Designing a minibinder against a HicB-like antitoxin

A tyrosine, with its broad ring and polar tip, stands out on a strand near the start of the target's chain. That target is a HicB-like antitoxin domain-containing protein from Lachnospiraceae, possibly just one domain of it. Every structure and binding change here is computed, not measured.

Target sequence: MTYYYPAVITKKEKGGYRVDVIDLESCYGEGADLEDALENARYAGVNWLLAESEDQADFPMQTHLDDIRLKPGQKATMLAFLMPREGWEE

Starting binder, 94 residues: SDDELEKFDKMQKLAKNAEDENIKELAKELVELGPSKSRSFAKEILAVILMEDSEKFEKVGKKLVEVLREMGEDKLAEEAEMHVEDVMEERRNQ

Here is the predicted structure of the unmutated complex.
């Protein structure tokens, strides 16, 4: 099952990227290039949602992309979080 | 500069303006990234389109697949096609 949440990409001043999943508390990824930062943010988000699911809590509501306030040097995107299913090993 | 974020932003804008010429340019930009980044960025760009308008997602995705095949990028086209089909199937089952 796939869940979608917005994320904010920030290019670091000295290089590299940080991707914050703004609707998931303290959920982010970093990397030397954008692909790595996005992948690390996806990994963090899947683990965040798995932990939330274990506590039987409702998942957060999505912030709409149009409602995200961006600082200079930031970009909004949407991340897909592919959750494990019964019998799934990924 | 060769700012990876500027390239990503350009590709999102091309996909949101789903004219055929923009999708052709999007395909060219993706191919230039190389296979790993092409697959990764295509999925993220299509996710943005899906959340904006699911009918636009199918149109943009299918046109992108068509253009990639015309460019001879058969492996990337097949991967994109499978992704688009998987997303559409998952949404029909919701």
């Amino acid at each position: 099952m796939t869940y979608y949440y917005p994320a904010v990409i920030t290019k670091k001043e000295k290089g590299g990227y940080r991707v914050d999943v703004i609707d998931l508390e303290s959920c982010y990824g970093e990397g030397a290039d954008l692909e790595d930062a996005l992948e690390n943010a996806r990994y963090a988000g899947v683990n965040w949602l798995l932990a939330e699911s274990e506590d039987q809590a409702d998942f957060p509501m999505q912030t709409h992309l149009d409602d995200i306030r961006l600082k200079p040097g930031q970009k909004a995107t949407m991340l897909a979080f592919l959750m494990p299913r019964e019998g799934w090993e990924e | 500069s060769d700012d990876e974020l500027e390239k990503f932003d350009k590709m999102q804008k091309l996909a949101k303006n789903a004219e055929d010429e923009n999708i052709k340019e999007l395909a060219k930009e993706l191919v230039e990234l190389g296979p790993s980044k092409s697959r990764s960025f295509a999925k993220e760009i299509l996710a943005v389109i899906l959340m904006e308008d699911s009918e636009k997602f199918e149109k943009v995705g299918k046109k992108l697949v068509e253009v990639l095949r015309e460019m001879g990028e058969d492996k990337l086209a097949e991967e994109a096609e499978m992704h688009v089909e998987d997303v559409m199937e998952e949404r029909r089952n919701q």

The binder meets the target's strands and helices mainly through its own helices 1 and 3. Every swap is in the binder, and each mutant is compared with the reference, the best design so far.

In helix 3, Ser40 rests against the target's Glu35, and Phe41 against its Leu34, Glu35 and Leu38. Does p.Ser40Thr + p.Phe41Tyr give the target a stronger partner?

Prediction: yes, a stronger one, which becomes the reference. Tyr41 keeps the old ring's contacts, while Thr40 also reaches the target's Leu38 and hydrogen-bonds to its Glu39. Threonine's methyl and hydroxyl plausibly suit this partly greasy, partly acidic patch, though neither swap is tested alone.

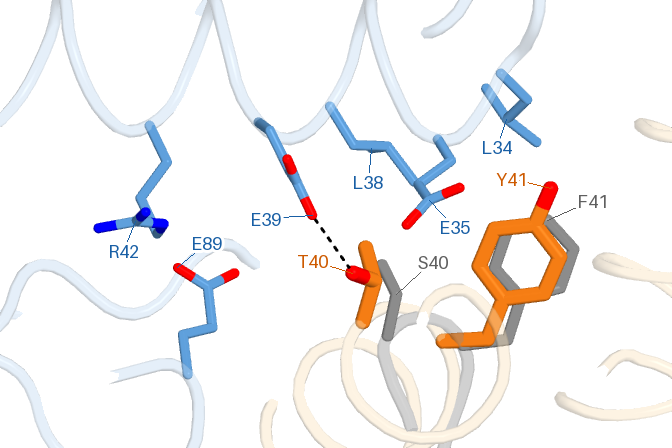
Swaps p.Ser40Thr + p.Phe41Tyr, with old side chains gray, new ones orange and target residues, including Leu34, Glu35, Leu38 and Glu39, blue. Throughout, dashed lines are the polar contacts of just the one model drawn; the text counts only contacts that most of the models share.

Glu44 in helix 3 lies against the target's Leu79, and Glu79 in helix 5 against its Trp88. Does p.Glu44Arg + p.Glu79Arg damage the interface?

Prediction: yes, binding likely suffers badly, and the reference stays. The mutant cannot be placed reliably on the target, so either charge reversal could be responsible.

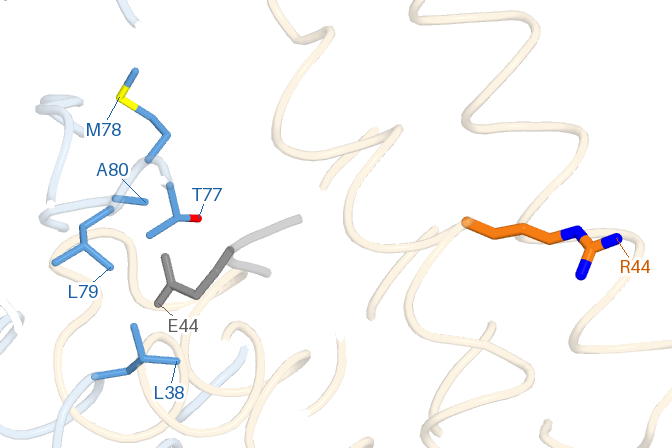
Swap p.Glu44Arg, laid onto the earlier pose, near the target's Leu38 and Thr77 to Ala80.

Asp9 in helix 1 forms a salt bridge with the target's Lys75. Is p.Asp9Ser the better binder?

Prediction: no, worse, so it is dropped. Ser9 still touches the lysine but has no charge to pair with it, which probably explains the loss.

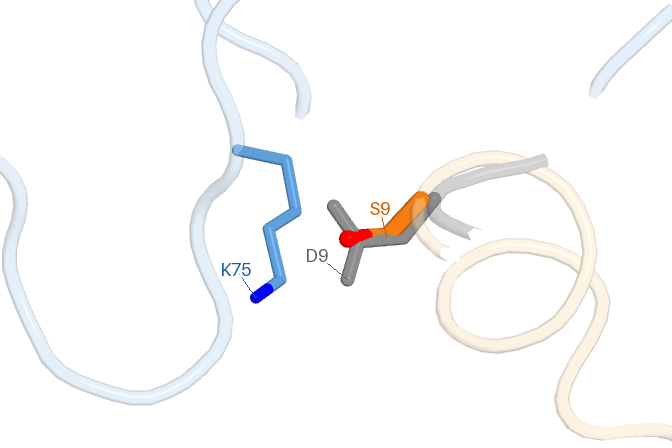
Swap p.Asp9Ser beside the target's Lys75.

Glu4 in helix 1 hydrogen-bonds to the backbone of the target's Leu34, close to its like-charged Asp33. In helix 3, Lys37 pairs with that aspartate, and Ala47 sits against the target's Tyr4 and Met78. Does p.Glu4Ser + p.Lys37Arg + p.Ala47Ile make a stronger partner?

Prediction: no, a weaker one, and the reference stands. Ile47 additionally reaches the target's Ala80, but Ser4 loses the hydrogen bond and Arg37 the salt bridge. The polar losses may outweigh the added packing.

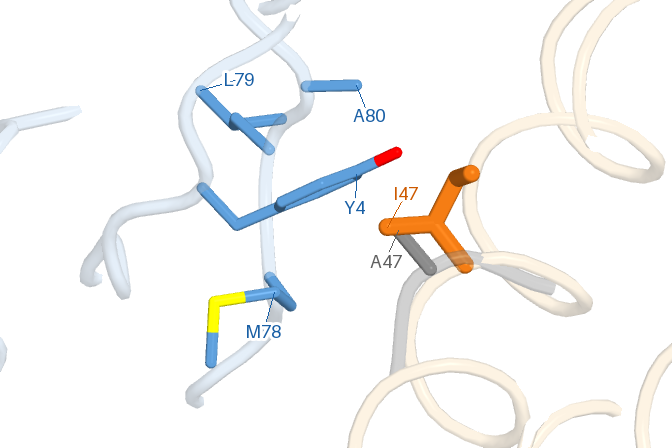
Swap p.Ala47Ile among the target's Tyr4, Met78, Leu79 and Ala80.

Glu44 touches the target's Leu79, while Glu90 in helix 5 hydrogen-bonds to both the side chain and backbone of its Thr2. Does p.Glu44Leu + p.Glu90Met harm the interface?

Prediction: yes, binding likely suffers greatly, and neither swap is kept. Leu44 meets the target's Leu38 instead, and Met90 lies against its Thr2 and Tyr4 without those hydrogen bonds. Losing them, along with some helix 3 packing, is a plausible cause.

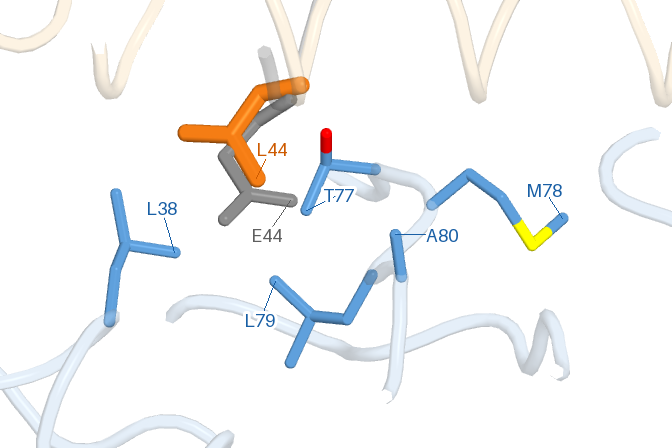
Swap p.Glu44Leu near the target's Leu38 and Thr77 to Ala80.

Val48 in helix 3 nestles against the target's Leu65, Thr77 and Met78. Is p.Val48Thr the better binder?

Prediction: yes, better, and it becomes the reference. Thr48 hydrogen-bonds to the target's Thr77 and the backbone of its Met78. The binder's Glu44 also gains a bond to the backbone of the target's Ala80, though Lys37 loses its salt bridge. Threonine is about valine's size, so it likely satisfies the strand's polar groups without crowding them.

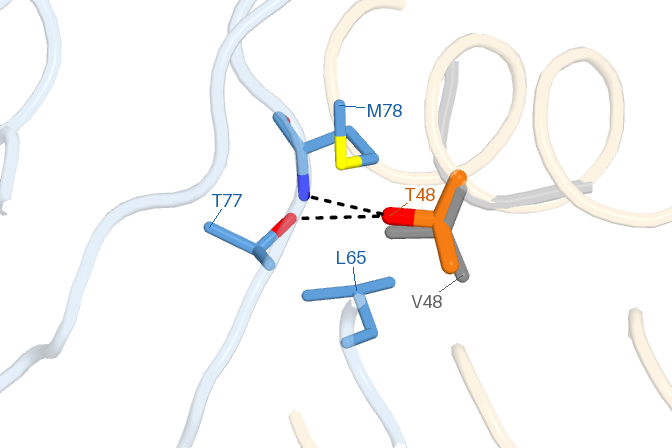
Swap p.Val48Thr with the target's Leu65, Thr77 and Met78.

Near the binder's ends, Asp3 pairs with the target's Lys11, Glu4 contacts its Tyr17, Asp33 and Leu34, and Gln94 touches its Met1. Does p.Asp3Glu + p.Glu4Asn + p.Gln94Asn give a stronger partner?

Prediction: no, a far weaker one, which is discarded. Glu3 finds no lasting contact, and both asparagines merely graze the target. The swaps look mild, but these contacts may depend on side-chain length.

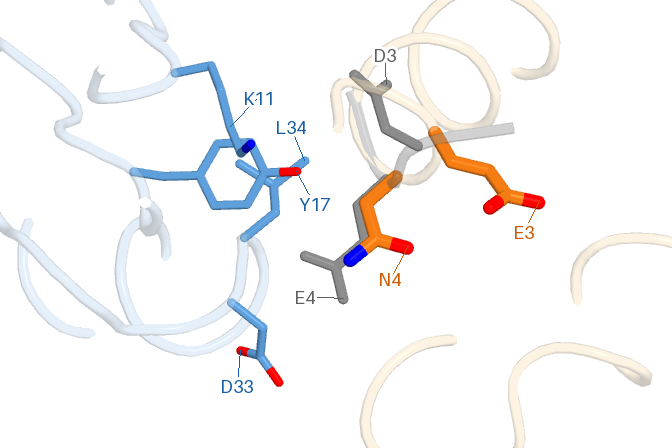
Swaps p.Asp3Glu + p.Glu4Asn near the target's Lys11, Tyr17, Asp33 and Leu34.

In helix 1, Leu5 lies against the target's Ile9 and Lys75, and Phe8 against its Ile9, Leu34 and Thr77. Tyr41 covers the target's Leu34 and Leu38. Does p.Leu5Pro + p.Phe8Glu + p.Tyr41Ile damage the interface?

Prediction: yes, likely severely, so the reference stays. No dependable binding arrangement emerges. Proline disrupts helices, glutamate brings charge to a greasy patch and isoleucine removes a ring, and any of these could contribute.

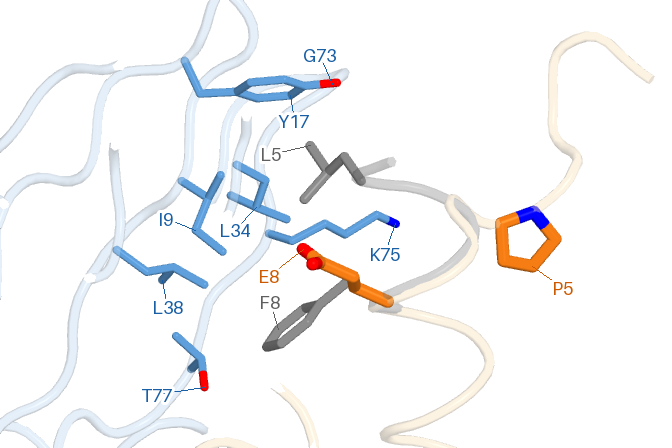
Swaps p.Leu5Pro + p.Phe8Glu, laid onto the earlier pose, near the target's Ile9, Leu34, Lys75 and Thr77.

Thr40 touches the target's Glu35 and Leu38 and bonds to its Glu39, while Val87 in helix 5 just brushes its Tyr4. Is p.Thr40Asn + p.Val87Ile the better binder?

Prediction: no, far worse, and it is set aside. Ile87 remains marginal. Asn40 bonds to the target's Arg42 but leaves its Leu38 and Glu39, and the binder's Glu44 loses its backbone bond. That points tentatively to position 40.

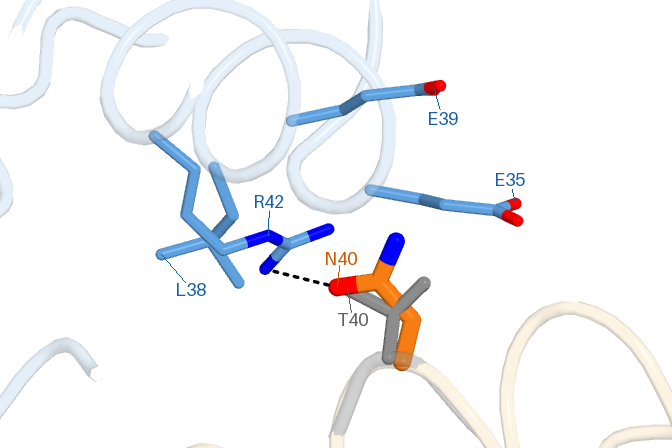
Swap p.Thr40Asn with the target's Glu35, Leu38, Glu39 and Arg42.

Leu50 in helix 3 leans on the target's Tyr4. Does p.Leu50Ile give a stronger partner?

Prediction: no, a much weaker one, so leucine stays. Ile50 touches the same ring, so the contacts do not explain the drop. Branching nearer the backbone may suit this helix less well.

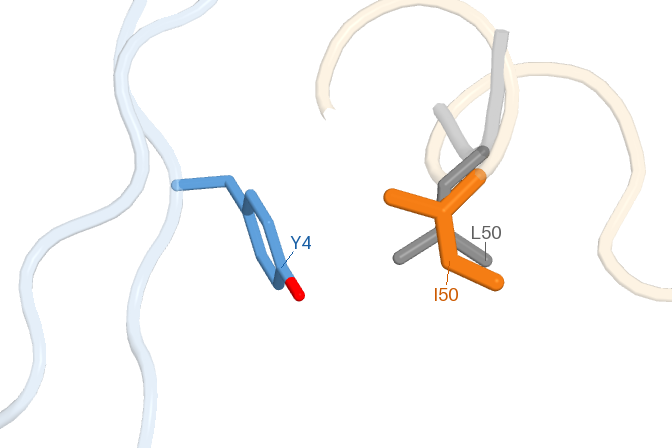
Swap p.Leu50Ile beside the target's Tyr4.

Tyr41 covers the target's Leu34 and Leu38, and Thr48 bonds to its Thr77 and Met78. Does p.Tyr41Lys + p.Thr48Phe hurt the interface?

Prediction: yes, binding likely suffers, and the reference holds. The binder shifts, with Lys41 pairing with the target's Glu35 near its like-charged Arg42, and Phe48 meeting its Leu65. These contacts apparently cannot replace the lost leucine packing and hydrogen bonds.

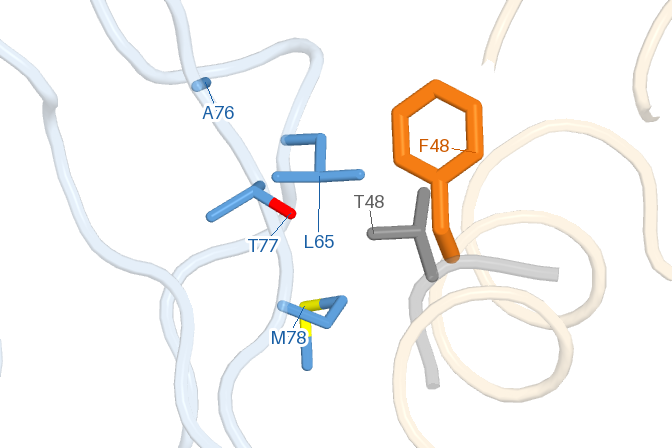
Swap p.Thr48Phe near the target's Leu65, Ala76, Thr77 and Met78.

Lys24 in helix 2 has no lasting target contact, and Val87 only skims the target's Tyr4. Is p.Lys24Glu + p.Val87Thr the better binder?

Prediction: yes, better, making it the reference. Glu24 stays clear of the target and Thr87 still only skims the ring, so the contacts leave this gain unexplained.

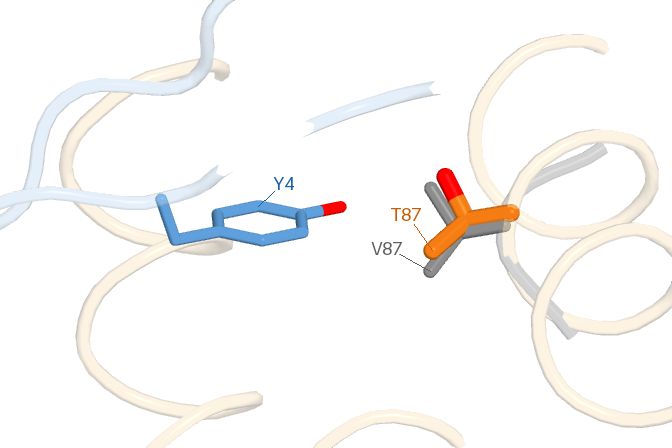
Swap p.Val87Thr near the target's Tyr4.

Asp3 and Asp9 pair with the target's Lys11 and Lys75 respectively, and Glu90 bonds to its Thr2. Does p.Asp3Thr + p.Asp9Asn + p.Glu90Pro make a stronger partner?

Prediction: no, a far weaker one, and it is dropped. Its position on the target becomes uncertain. Removing these acids while putting proline into helix 5 may take away too many anchors at once.

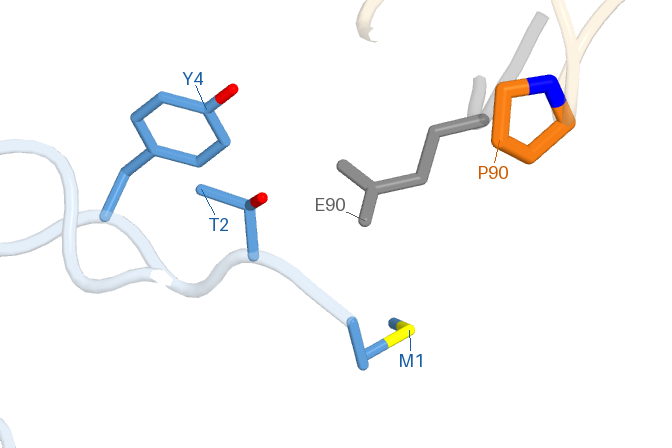
Swap p.Glu90Pro, laid onto the earlier pose, near the target's Met1, Thr2 and Tyr4.

Glu44 now touches the target's Leu79 and bonds to the backbone of its Ala80, close to its like-charged Glu39. Does p.Glu44Arg alone damage the interface?

Prediction: yes, likely badly, so the reference is unchanged. Again no reliable placement emerges, and this time the one swap is sufficient. Despite the acid nearby, arginine may be too long here, or repelled by the target's Arg42.

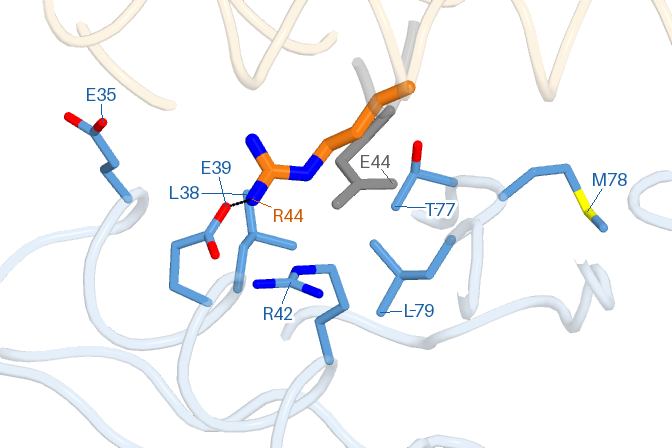
Swap p.Glu44Arg among the target's Leu38, Glu39, Arg42 and Thr77 to Leu79.

Gln12 in helix 1 bonds to the target's Thr77. In helix 3, Ser36 bonds to the target's Glu35, and Met51 lies against its Tyr4 and Met78. Is p.Gln12Phe + p.Ser36His + p.Met51Phe the better binder?

Prediction: no, far worse, and none is kept. Phe12 rests on the target's Lys75, His36 hardly reaches its Glu35, and Phe51 trades its Tyr4 for its Gln62. The rings probably fail to repay the lost hydrogen bonds and tyrosine contact.

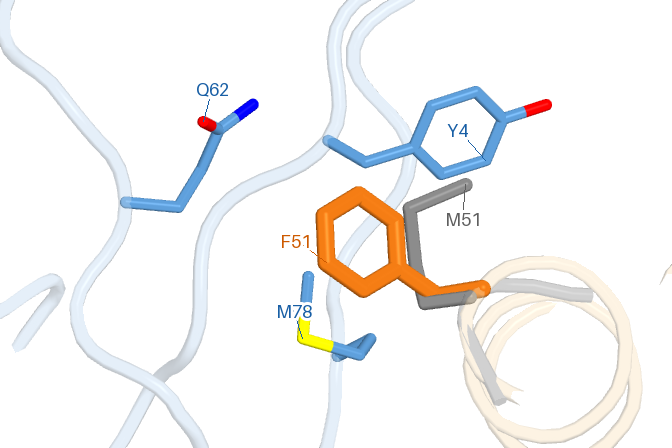
Swap p.Met51Phe with the target's Tyr4, Gln62 and Met78.

Glu44 still contacts the target's Leu79 and Ala80, near its Glu39. In helix 5, Met82 has no stable target contact and Arg91 grazes the target's Tyr4. Does p.Glu44Thr + p.Met82Lys + p.Arg91Val give a stronger partner?

Prediction: yes, a stronger one, which becomes the reference. Thr44 settles against the target's Thr77, while Lys82 and Val91 make no lasting contact. The binder's Lys37 regains its salt bridge, and its Gln12 bonds to the backbone of the target's Ala76. A small, neutral residue at 44 may fit better and relieve repulsion, but no mutant isolates it.

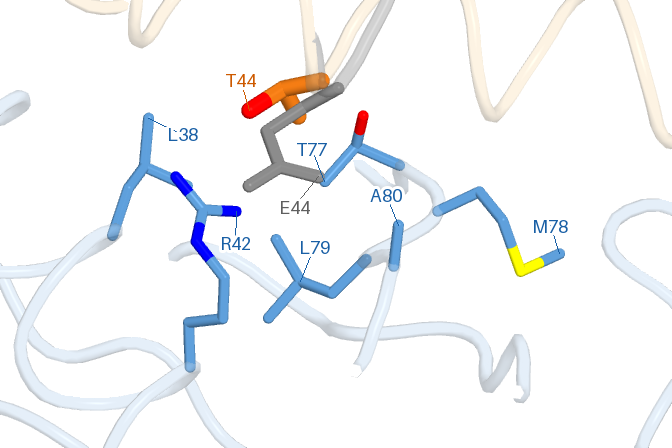
Swap p.Glu44Thr near the target's Leu38, Arg42 and Thr77 to Ala80.

This last reference is the best design overall, predicted to bind far better than the start through a confidently modelled interface. It carries p.Lys24Glu + p.Ser40Thr + p.Phe41Tyr + p.Glu44Thr + p.Val48Thr + p.Met82Lys + p.Val87Thr + p.Arg91Val.

Final sequence: SDDELEKFDKMQKLAKNAEDENIEELAKELVELGPSKSRTYAKTILATILMEDSEKFEKVGKKLVEVLREMGEDKLAEEAEKHVEDTMEEVRNQ

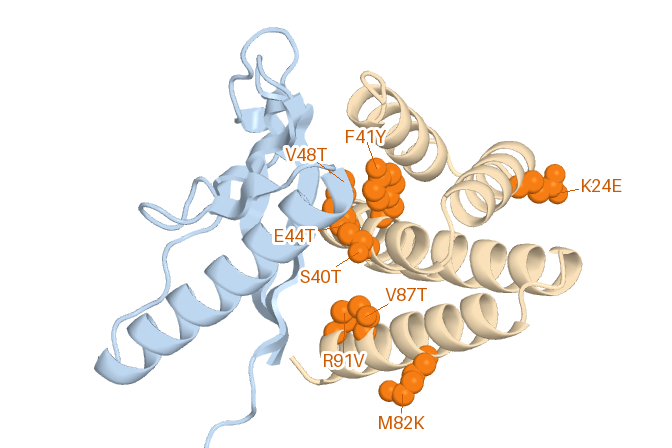
The final complex, with the target pale blue, the binder pale orange and side chains that differ from the start as orange spheres.

What does this target want? Single swaps give the firmest lessons: the predictions favor threonine at binder position 48 to bond with the target's Thr77 and Met78, aspartate at 9 facing its Lys75, and leucine at 50 against its Tyr4.

With less certainty, they favor greasy or aromatic side chains at binder positions 5, 8, 41 and 51, covering the target's Ile9, Leu34, Leu38, Tyr4 and Met78, and compact threonines at 40 and 44. Around these, the favored designs keep the binder's Glu4, Gln12, Ser36 and Glu90 for hydrogen bonds, and its Lys37 facing the target's Asp33.

The predictions argue against arginine at 44, isoleucine at 50 and serine at 9. Combined swaps also suggest avoiding prolines in the contacting helices and bulky nonpolar groups in place of hydrogen-bonding side chains.